Q: The target is a plasmid stabilization system protein from Pseudomonadota: MRQIVWSQDALSEFNDIVAYIARDKLTAALKVADRIEEAISSLAAMPTGRRGRVAGTYEKVVSGLPYIIAYTLEPTPAGEEILAVLRIIHGARDWKEG

The starting binder is a nanobody: QVQLVESGGGLVQAGGSLRLSCAASRYLGSLFFTAWFRRAPGKEREFVAAIKNSDGSTYYADSVKGRFTISRDHAKNTVSLQMNSLRPEDTAVYYCAIALQIDVGSSSFRVLYWGQGTRVTVSA

Structure prediction before any mutation:
């Protein structure tokens, strides 16, 4: 399984998602957090996302939720591969890119 | 609903030790931290220590480094704060909290849920 590294943007987006839901219901926020984390763990084991809207990136929709994980696979100097989480995007946001 | 139950507060002489415990009613996901904050009379809550639920990495406020140790017992779903070499300025209500790290690798945390607090009084 690949090591997972979070970008600051992805961490901030995850925090905002979880905190927003938690204002209404903490247990719902914890479940959404679990689902996002499980999707990322699955990608680290088997990166099944499609090519992302930014060249060199990949995207995976979190099943049953309106969130998209944007990520890359990056080699280390030792030849190992890491999964770098770049963004956690709400699917209803304006995300159009050229 | 998640509940946090703090225990272990009390009165102790300066130089003494206390051990606080925080029991959660539910297992938390891997990105969550269990944190301790404290509030001295007339002051705002301040960060004390945090431990990451997944890997046990720890963060401490500068004022408590070397004196306080945060640790986790997976089997009991509890987090402890061992407080040694206590000083009168450590007198405060100590709060357990569920938190998320604001910046990667930093000691800045956003609290999602506060416990009710346990009082620690350190006498001269």
């Amino acid at each position: 399984m690949r090591q997972i590294v979070w970008s600051q943007d992805a961490l901030s987006e995850f925090n905002d998602i979880v905190a927003y839901i938690a204002r209404d219901k903490l247990t719902a926020a914890l479940k959404v957090a679990d689902r996002i984390e499980e999707a990322i763990s699955s990608l680290a084991a088997m990166p099944t996302g499609r090519r992302g809207r930014v060249a060199g990136t990949y995207e995976k929709v979190v099943s049953g939720l309106p969130y998209i994980i944007a990520y890359t696979l990056e080699p280390t100097p030792a030849g190992e591969e890491i999964l770098a989480v770049l963004r956690i995007i709400h699917g209803a946001r304006d995300w159009k890119e050229g | 609903q998640v509940q946090l139950v703090e225990s272990g507060g009390g009165l102790v002489q300066a130089g003494g030790s206390l051990r606080l415990s925080c029991a959660a009613s539910r297992y938390l996901g891997s990105l969550f931290f269990t944190a301790w904050f404290r509030r001295a009379p007339g002051k705002e809550r301040e960060f004390v220590a945090a431990i990451k639920n997944s890997d046990g990495s720890t963060y401490y406020a500068d004022s408590v480094k070397g004196r306080f140790t945060i640790s986790r017992d997976h089997a009991k779903n509890t987090v402890s704060l061992q407080m040694n070499s206590l000083r009168p300025e450590d007198t405060a209500v100590y709060y357990c909290a569920i938190a998320l790290q604001i910046d990667v690798g930093s000691s800045s945390f956003r609290v999602l849920y506060w416990g009710q607090g346990t009082r620690v009084t350190v006498s001269a």

Where do they meet?

A: All structures and effects here are computed by comparing predicted interfaces, not measured. Numbering is sequential along each chain, with no antibody scheme.

The site is mostly helical. In the binder's CDR1 loop, Leu31 and Phe32 cover a largely hydrophobic patch including target Trp6, Phe14, Val18 and Leu30. Its CDR3 loop hydrogen-bonds to target Gln8 and Asn15 and forms a salt bridge with target Asp16.

Q: True or false: editing the binder's Thr34 to Ile and Ile102 to Thr would boost affinity.

A: True, predicted affinity rises sharply, making this the running best. Position 34 in CDR1 has no steady target contact either way. Position 102 in CDR3 keeps its backbone hydrogen bond to target Gln8, while binder Asp103 loosens against that residue. These contacts don't explain the gain.

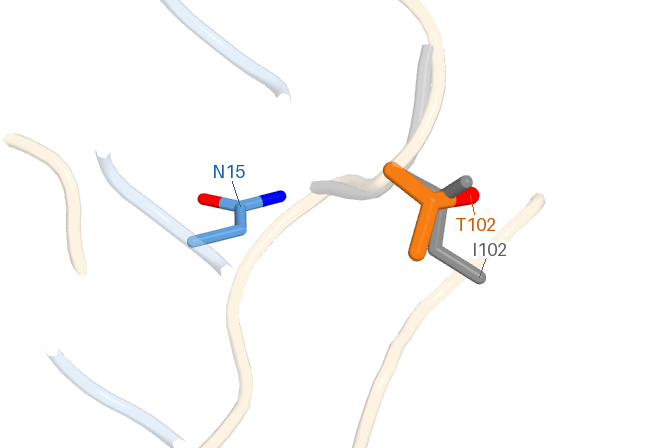
Ile102 to Thr near target Asn15, with the old side chain gray, the new one orange and the target's residues blue. These views use one predicted model apiece and draw its polar contacts as dashes; the discussion ignores those that don't recur across predictions.

Q: Is Arg26 to Trp with Gln101 to Leu worth pursuing?

A: No, it is predicted to bind far worse. In CDR1, Arg26 only grazes target Thr27 and Lys31, whereas tryptophan lies against target Leu26 and Leu30. Position 101 in CDR3 retains its backbone bond to target Asn15. The loss comes despite added hydrophobic contact, and its cause is unclear.

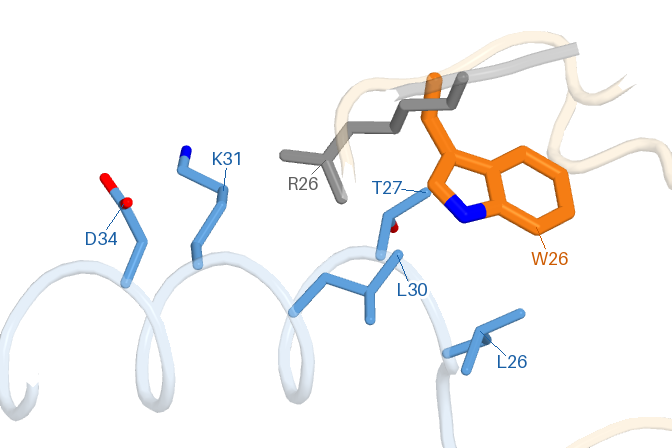
Arg26 to Trp beside target Leu26, Thr27, Leu30 and Lys31.

Q: Is binding enhanced by Ile98 to Tyr with Asp103 to Gln?

A: No, modelled binding is greatly diminished. Both CDR3 residues start with only glancing contact; afterward Tyr98 meets target Leu30 and Gln103 rests on target Gln8. The bulky tyrosine might disturb the loop's base, but the contacts don't establish that.

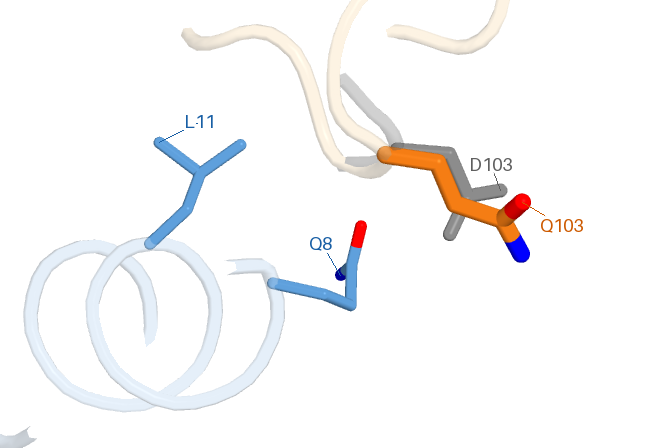
Asp103 to Gln with target Gln8 and Leu11.

Q: True or false: Gly29 to Tyr with Leu31 to Glu would raise affinity.

A: False; expected affinity drops steeply, and the variant cannot be placed reliably. In CDR1, Gly29 skims target Asp34 and Glu37, while Leu31 nestles against target Trp6, Phe14 and Glu37. Glutamate would bring negative charge beside another acid, a plausible penalty, though the tyrosine may contribute.

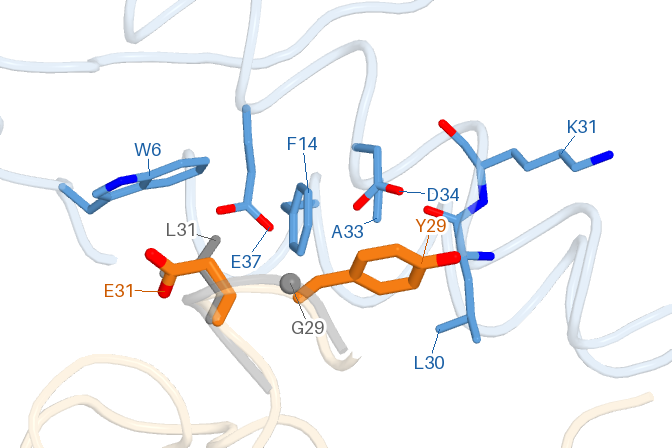
Gly29 to Tyr and Leu31 to Glu, laid onto the earlier design's pose, with target Trp6, Phe14, Asp34 and Glu37.

Q: Is Leu100 to Ser with Val104 to Ser worth pursuing?

A: No, predicted binding is much weaker, and the pose is uncertain. In the running best, Leu100 covers target Phe14, Asn15 and Val18, and Val104 bonds through its backbone to target Gln8. Two small polar serines probably leave CDR3 with too little hydrophobic surface.

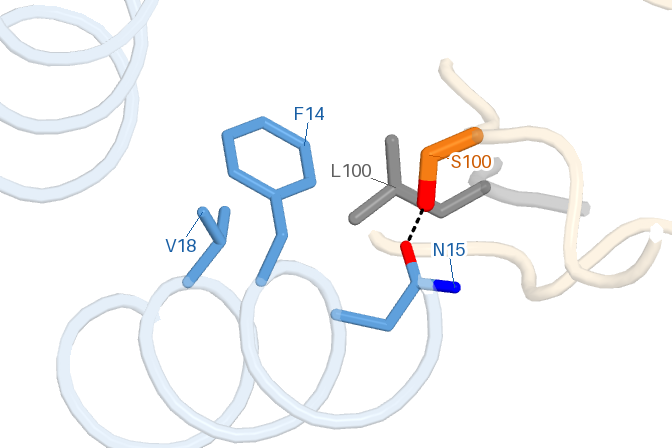
Leu100 to Ser with target Phe14, Asn15 and Val18.

Q: Does Ser30 to Lys with Arg110 to Lys enhance binding?

A: No, computed binding is greatly diminished, with no dependable pose. Ser30 in CDR1 hydrogen-bonds to target Glu37. Arg110 in CDR3 pairs with target Asp16, bonds to the backbone of target Asn15 and leans on target Ala19. Lysine keeps arginine's charge but lacks its forked hydrogen-bonding tip, which may matter, although this round cannot separate the edits.

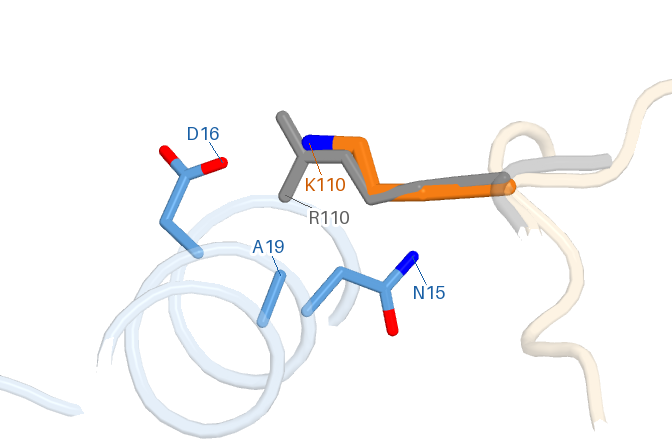
Arg110 to Lys with target Asn15, Asp16 and Ala19.

Q: True or false: Gly29 to Lys with Asp103 to Thr would boost affinity.

A: False; predicted affinity stays about level, so neither edit is kept. Lys29 reaches further than glycine, lying along target Asp34 and forming a salt bridge with target Glu38, but binder Ser30 loses its backbone bond to target Glu37. Those changes may cancel. Thr103, like aspartate, hardly engages the target.

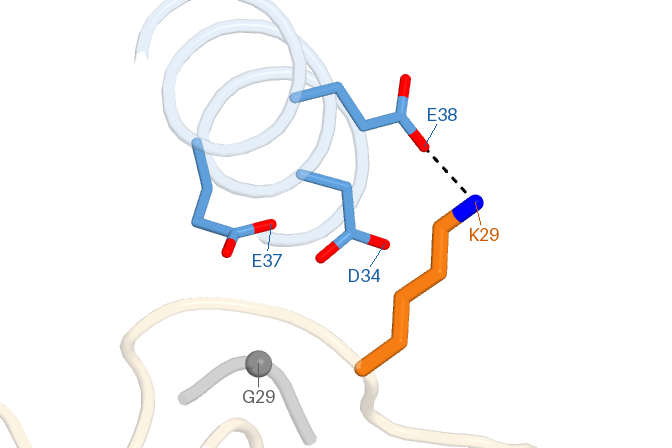
Gly29 to Lys with target Asp34, Glu37 and Glu38.

Q: Is Arg26 to Ile with Gly29 to Ile worth taking further?

A: No, it is expected to bind far worse, and its placement is unresolved. Both original residues only brush the target, so lost contacts explain little. A branched side chain at 29 might restrict CDR1 in a way glycine and lysine do not.

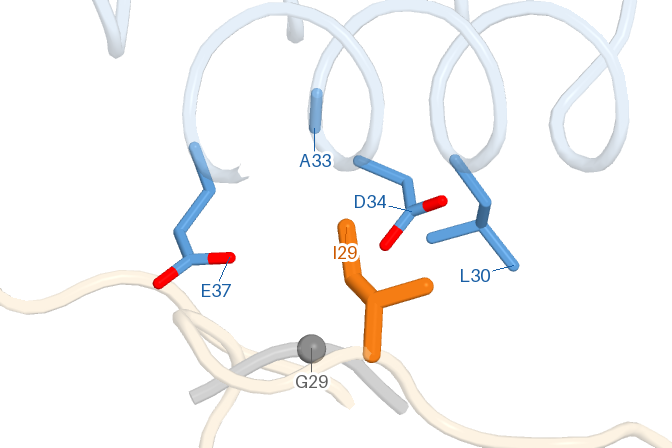
Gly29 to Ile with target Leu30, Ala33, Asp34 and Glu37.

Q: Is binding enhanced by Phe32 to Ile with Val104 to Ile?

A: Yes, predicted binding is enhanced, and this becomes the running best. Ile104 keeps valine's backbone bond and adds packing against target Trp6, Ser7, Gln8 and Leu11. Ile32 holds target Leu30 but gives up target Val18 and Ala33. That suggests the larger hydrophobic side chain at 104 helps, though neither edit is isolated.

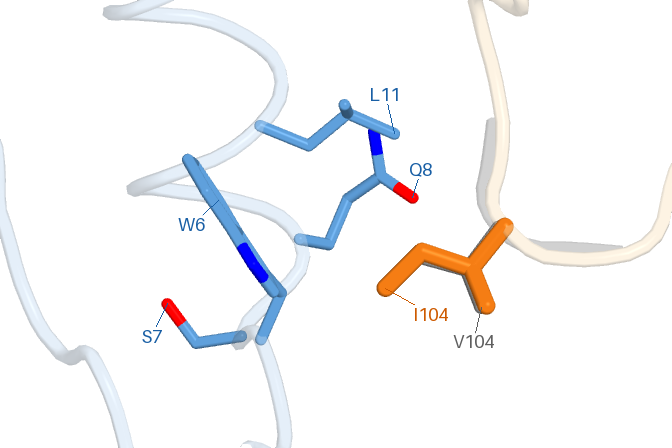
Val104 to Ile with target Trp6, Ser7, Gln8 and Leu11.

Q: True or false: Ile32 to Phe with Asp103 to Arg would increase affinity.

A: True, modelled affinity goes up, and both edits join the running best. The ring at 32 again spans target Val18, Leu30 and Ala33, while binder Arg26 and Leu28 close in on target Leu30. Arg103 rests against target Gln8, which aspartate scarcely reaches. Fuller packing in either loop could account for the gain.

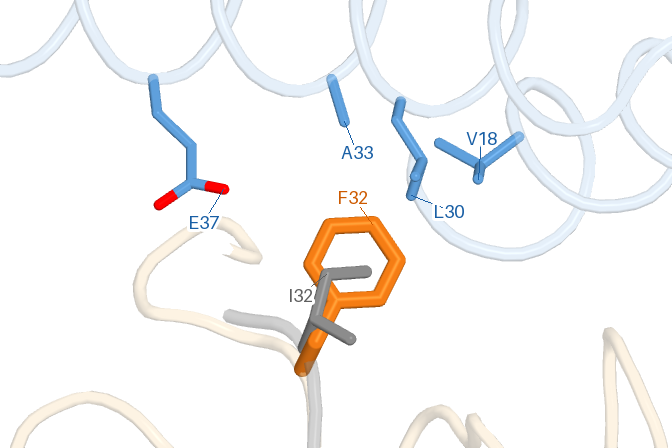
Ile32 to Phe with target Val18, Leu30, Ala33 and Glu37.

Q: Is Arg110 to Lys with Tyr113 to Val worth pursuing?

A: No, it is predicted to bind worse. Lys110 loses the salt bridge to target Asp16 and only skims target Ala19, while position 113 in CDR3 still contacts target Leu26. Both rounds with Lys110 so far fare poorly, suggesting that arginine's reach and shape matter, though each includes another edit.

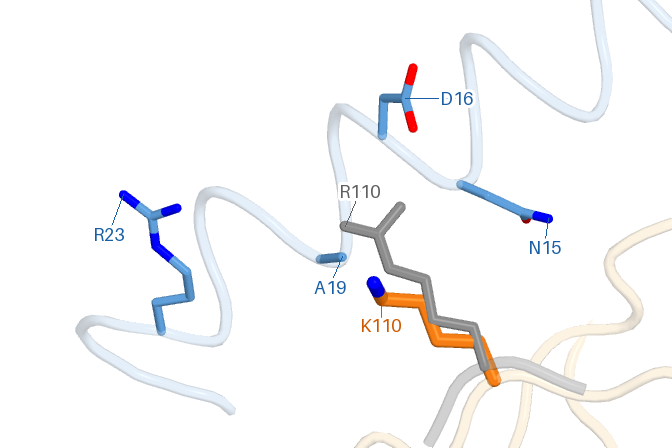
Arg110 to Lys with target Asn15, Asp16, Ala19 and Arg23.

Q: Does Leu100 to Phe with Ile104 to Leu enhance binding?

A: No, expected binding is greatly diminished, and no trustworthy pose emerges. In the running best, Leu100 fits against target Asn15 and Val18, and Ile104 against target Gln8. Both replacements remain hydrophobic, so size or branching is the likelier problem.

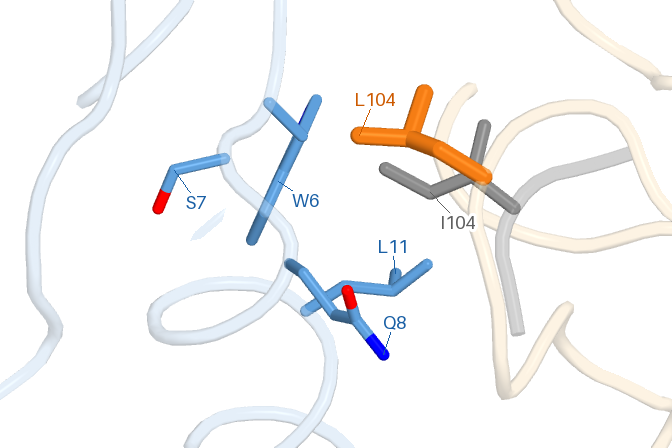
Ile104 to Leu with target Trp6, Ser7, Gln8 and Leu11.

Q: True or false: Leu31 to Arg with Leu100 to Tyr would boost affinity.

A: False; computed affinity falls a long way, and the new contacts are uncertain. Leu31 sits on target Trp6, Phe14 and Glu37, and Leu100 on target Asn15 and Val18. Larger, more polar replacements may fit poorly there. Serine, phenylalanine and tyrosine at 100 all accompany large losses, hinting at a preference for leucine's shape.

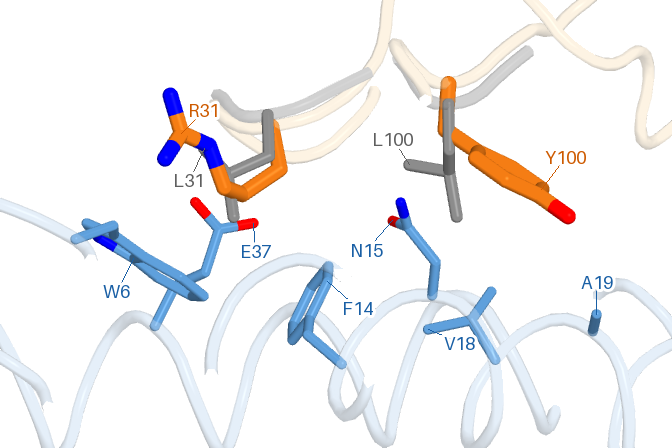
Leu31 to Arg and Leu100 to Tyr with target Trp6, Phe14, Asn15, Val18 and Glu37.

Q: Is Ser30 to Lys with Leu31 to Lys worth pursuing?

A: Not for binding; the prediction is essentially unchanged, and the running best stands. Lys30 gives up serine's hydrogen bonds to target Glu37. Lys31 preserves leucine's packing, presumably through its hydrocarbon stem, and adds a backbone bond to that glutamate. Tolerance of Lys30 here casts more suspicion on Lys110 in their earlier pairing.

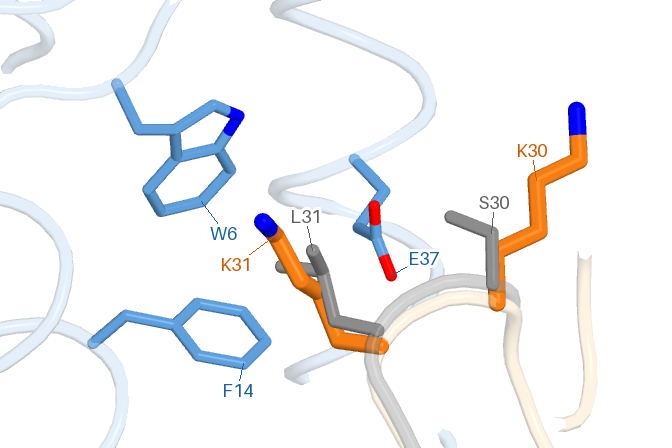
Leu31 to Lys and Ser30 to Lys with target Trp6, Phe14 and Glu37.

Q: Is binding enhanced by Gly56 to Asp with Ile104 to Pro?

A: No, modelled binding is much diminished. Position 56 in CDR2 makes no lasting target contact in either form. Pro104 touches target Leu11 but loses the packing and backbone bond at target Gln8. Proline has no amide hydrogen to donate and constrains the loop, which could explain the loss.

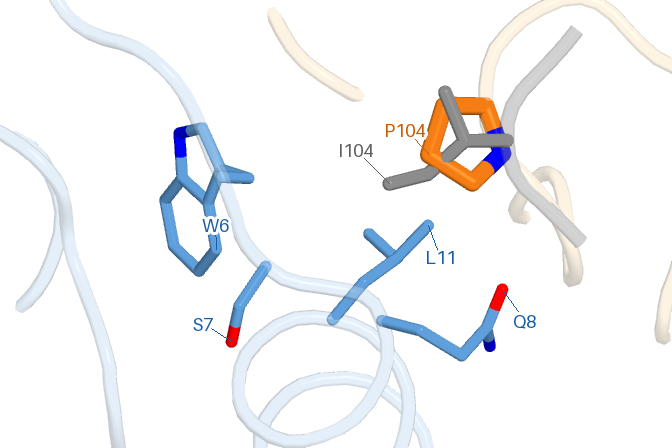
Ile104 to Pro with target Trp6, Ser7, Gln8 and Leu11.

Q: True or false: Gln101 to Ser with Ile104 to Tyr would raise affinity.

A: False; predicted affinity drops sharply. Ser101 maintains the backbone bond to target Asn15. Tyr104 lies against target Trp6 but loses isoleucine's bond and packing with target Gln8, perhaps because the large ring displaces the backbone.

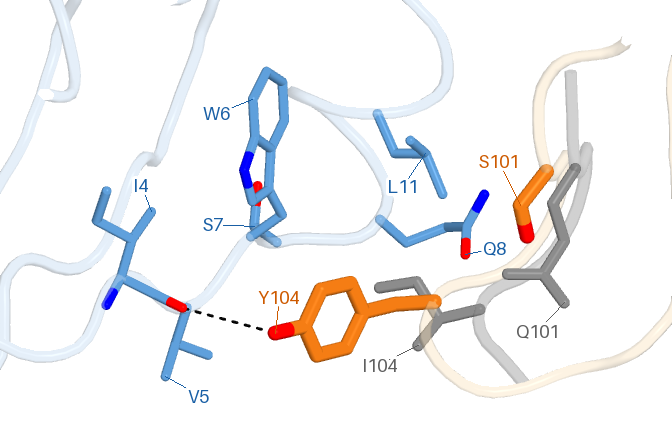
Ile104 to Tyr and Gln101 to Ser with target Trp6, Ser7, Gln8 and Leu11.

Q: Which design ranks best overall?

A: The one carrying Thr34 to Ile, Ile102 to Thr, Asp103 to Arg and Val104 to Ile, with Phe32 restored. It has a confidently modelled interface and is predicted to bind far better than the start.

Its sequence is: QVQLVESGGGLVQAGGSLRLSCAASRYLGSLFFIAWFRRAPGKEREFVAAIKNSDGSTYYADSVKGRFTISRDHAKNTVSLQMNSLRPEDTAVYYCAIALQTRIGSSSFRVLYWGQGTRVTVSA

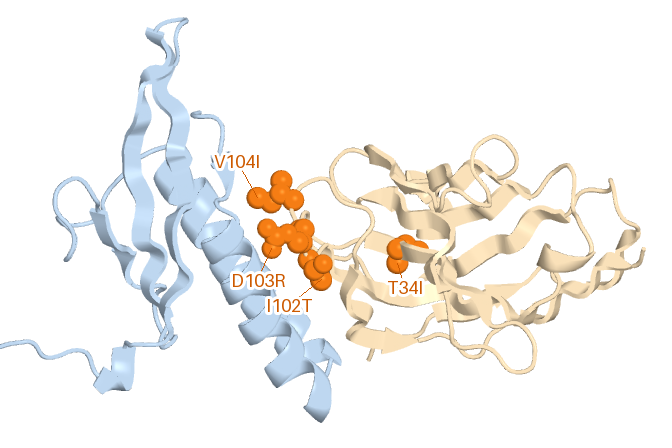
The final complex, with the target pale blue, the binder pale orange and side chains that differ from the start as orange spheres.

Q: What does this target want from a binder?

A: The predictions favor a closely fitted hydrophobic center: binder Leu31 on target Trp6 and Phe14, Phe32 across target Val18, Leu30 and Ala33, and Leu100 on target Asn15 and Val18. Around it, they favor backbone bonds from binder 101 to target Asn15 and from binder 102 and 104 to target Gln8, with isoleucine at 104. They also favor Arg110 facing target Asp16, and a hydrogen bond from CDR1 to target Glu37.

Binder positions 29, 30 and 103 accept some variation, and lysine can stand in at 31. Because the edits come in pairs, individual preferences remain inferences, but the predictions argue against glutamate at 31, serine or aromatic rings at 100, lysine at 110, and serine, leucine, proline or tyrosine at 104.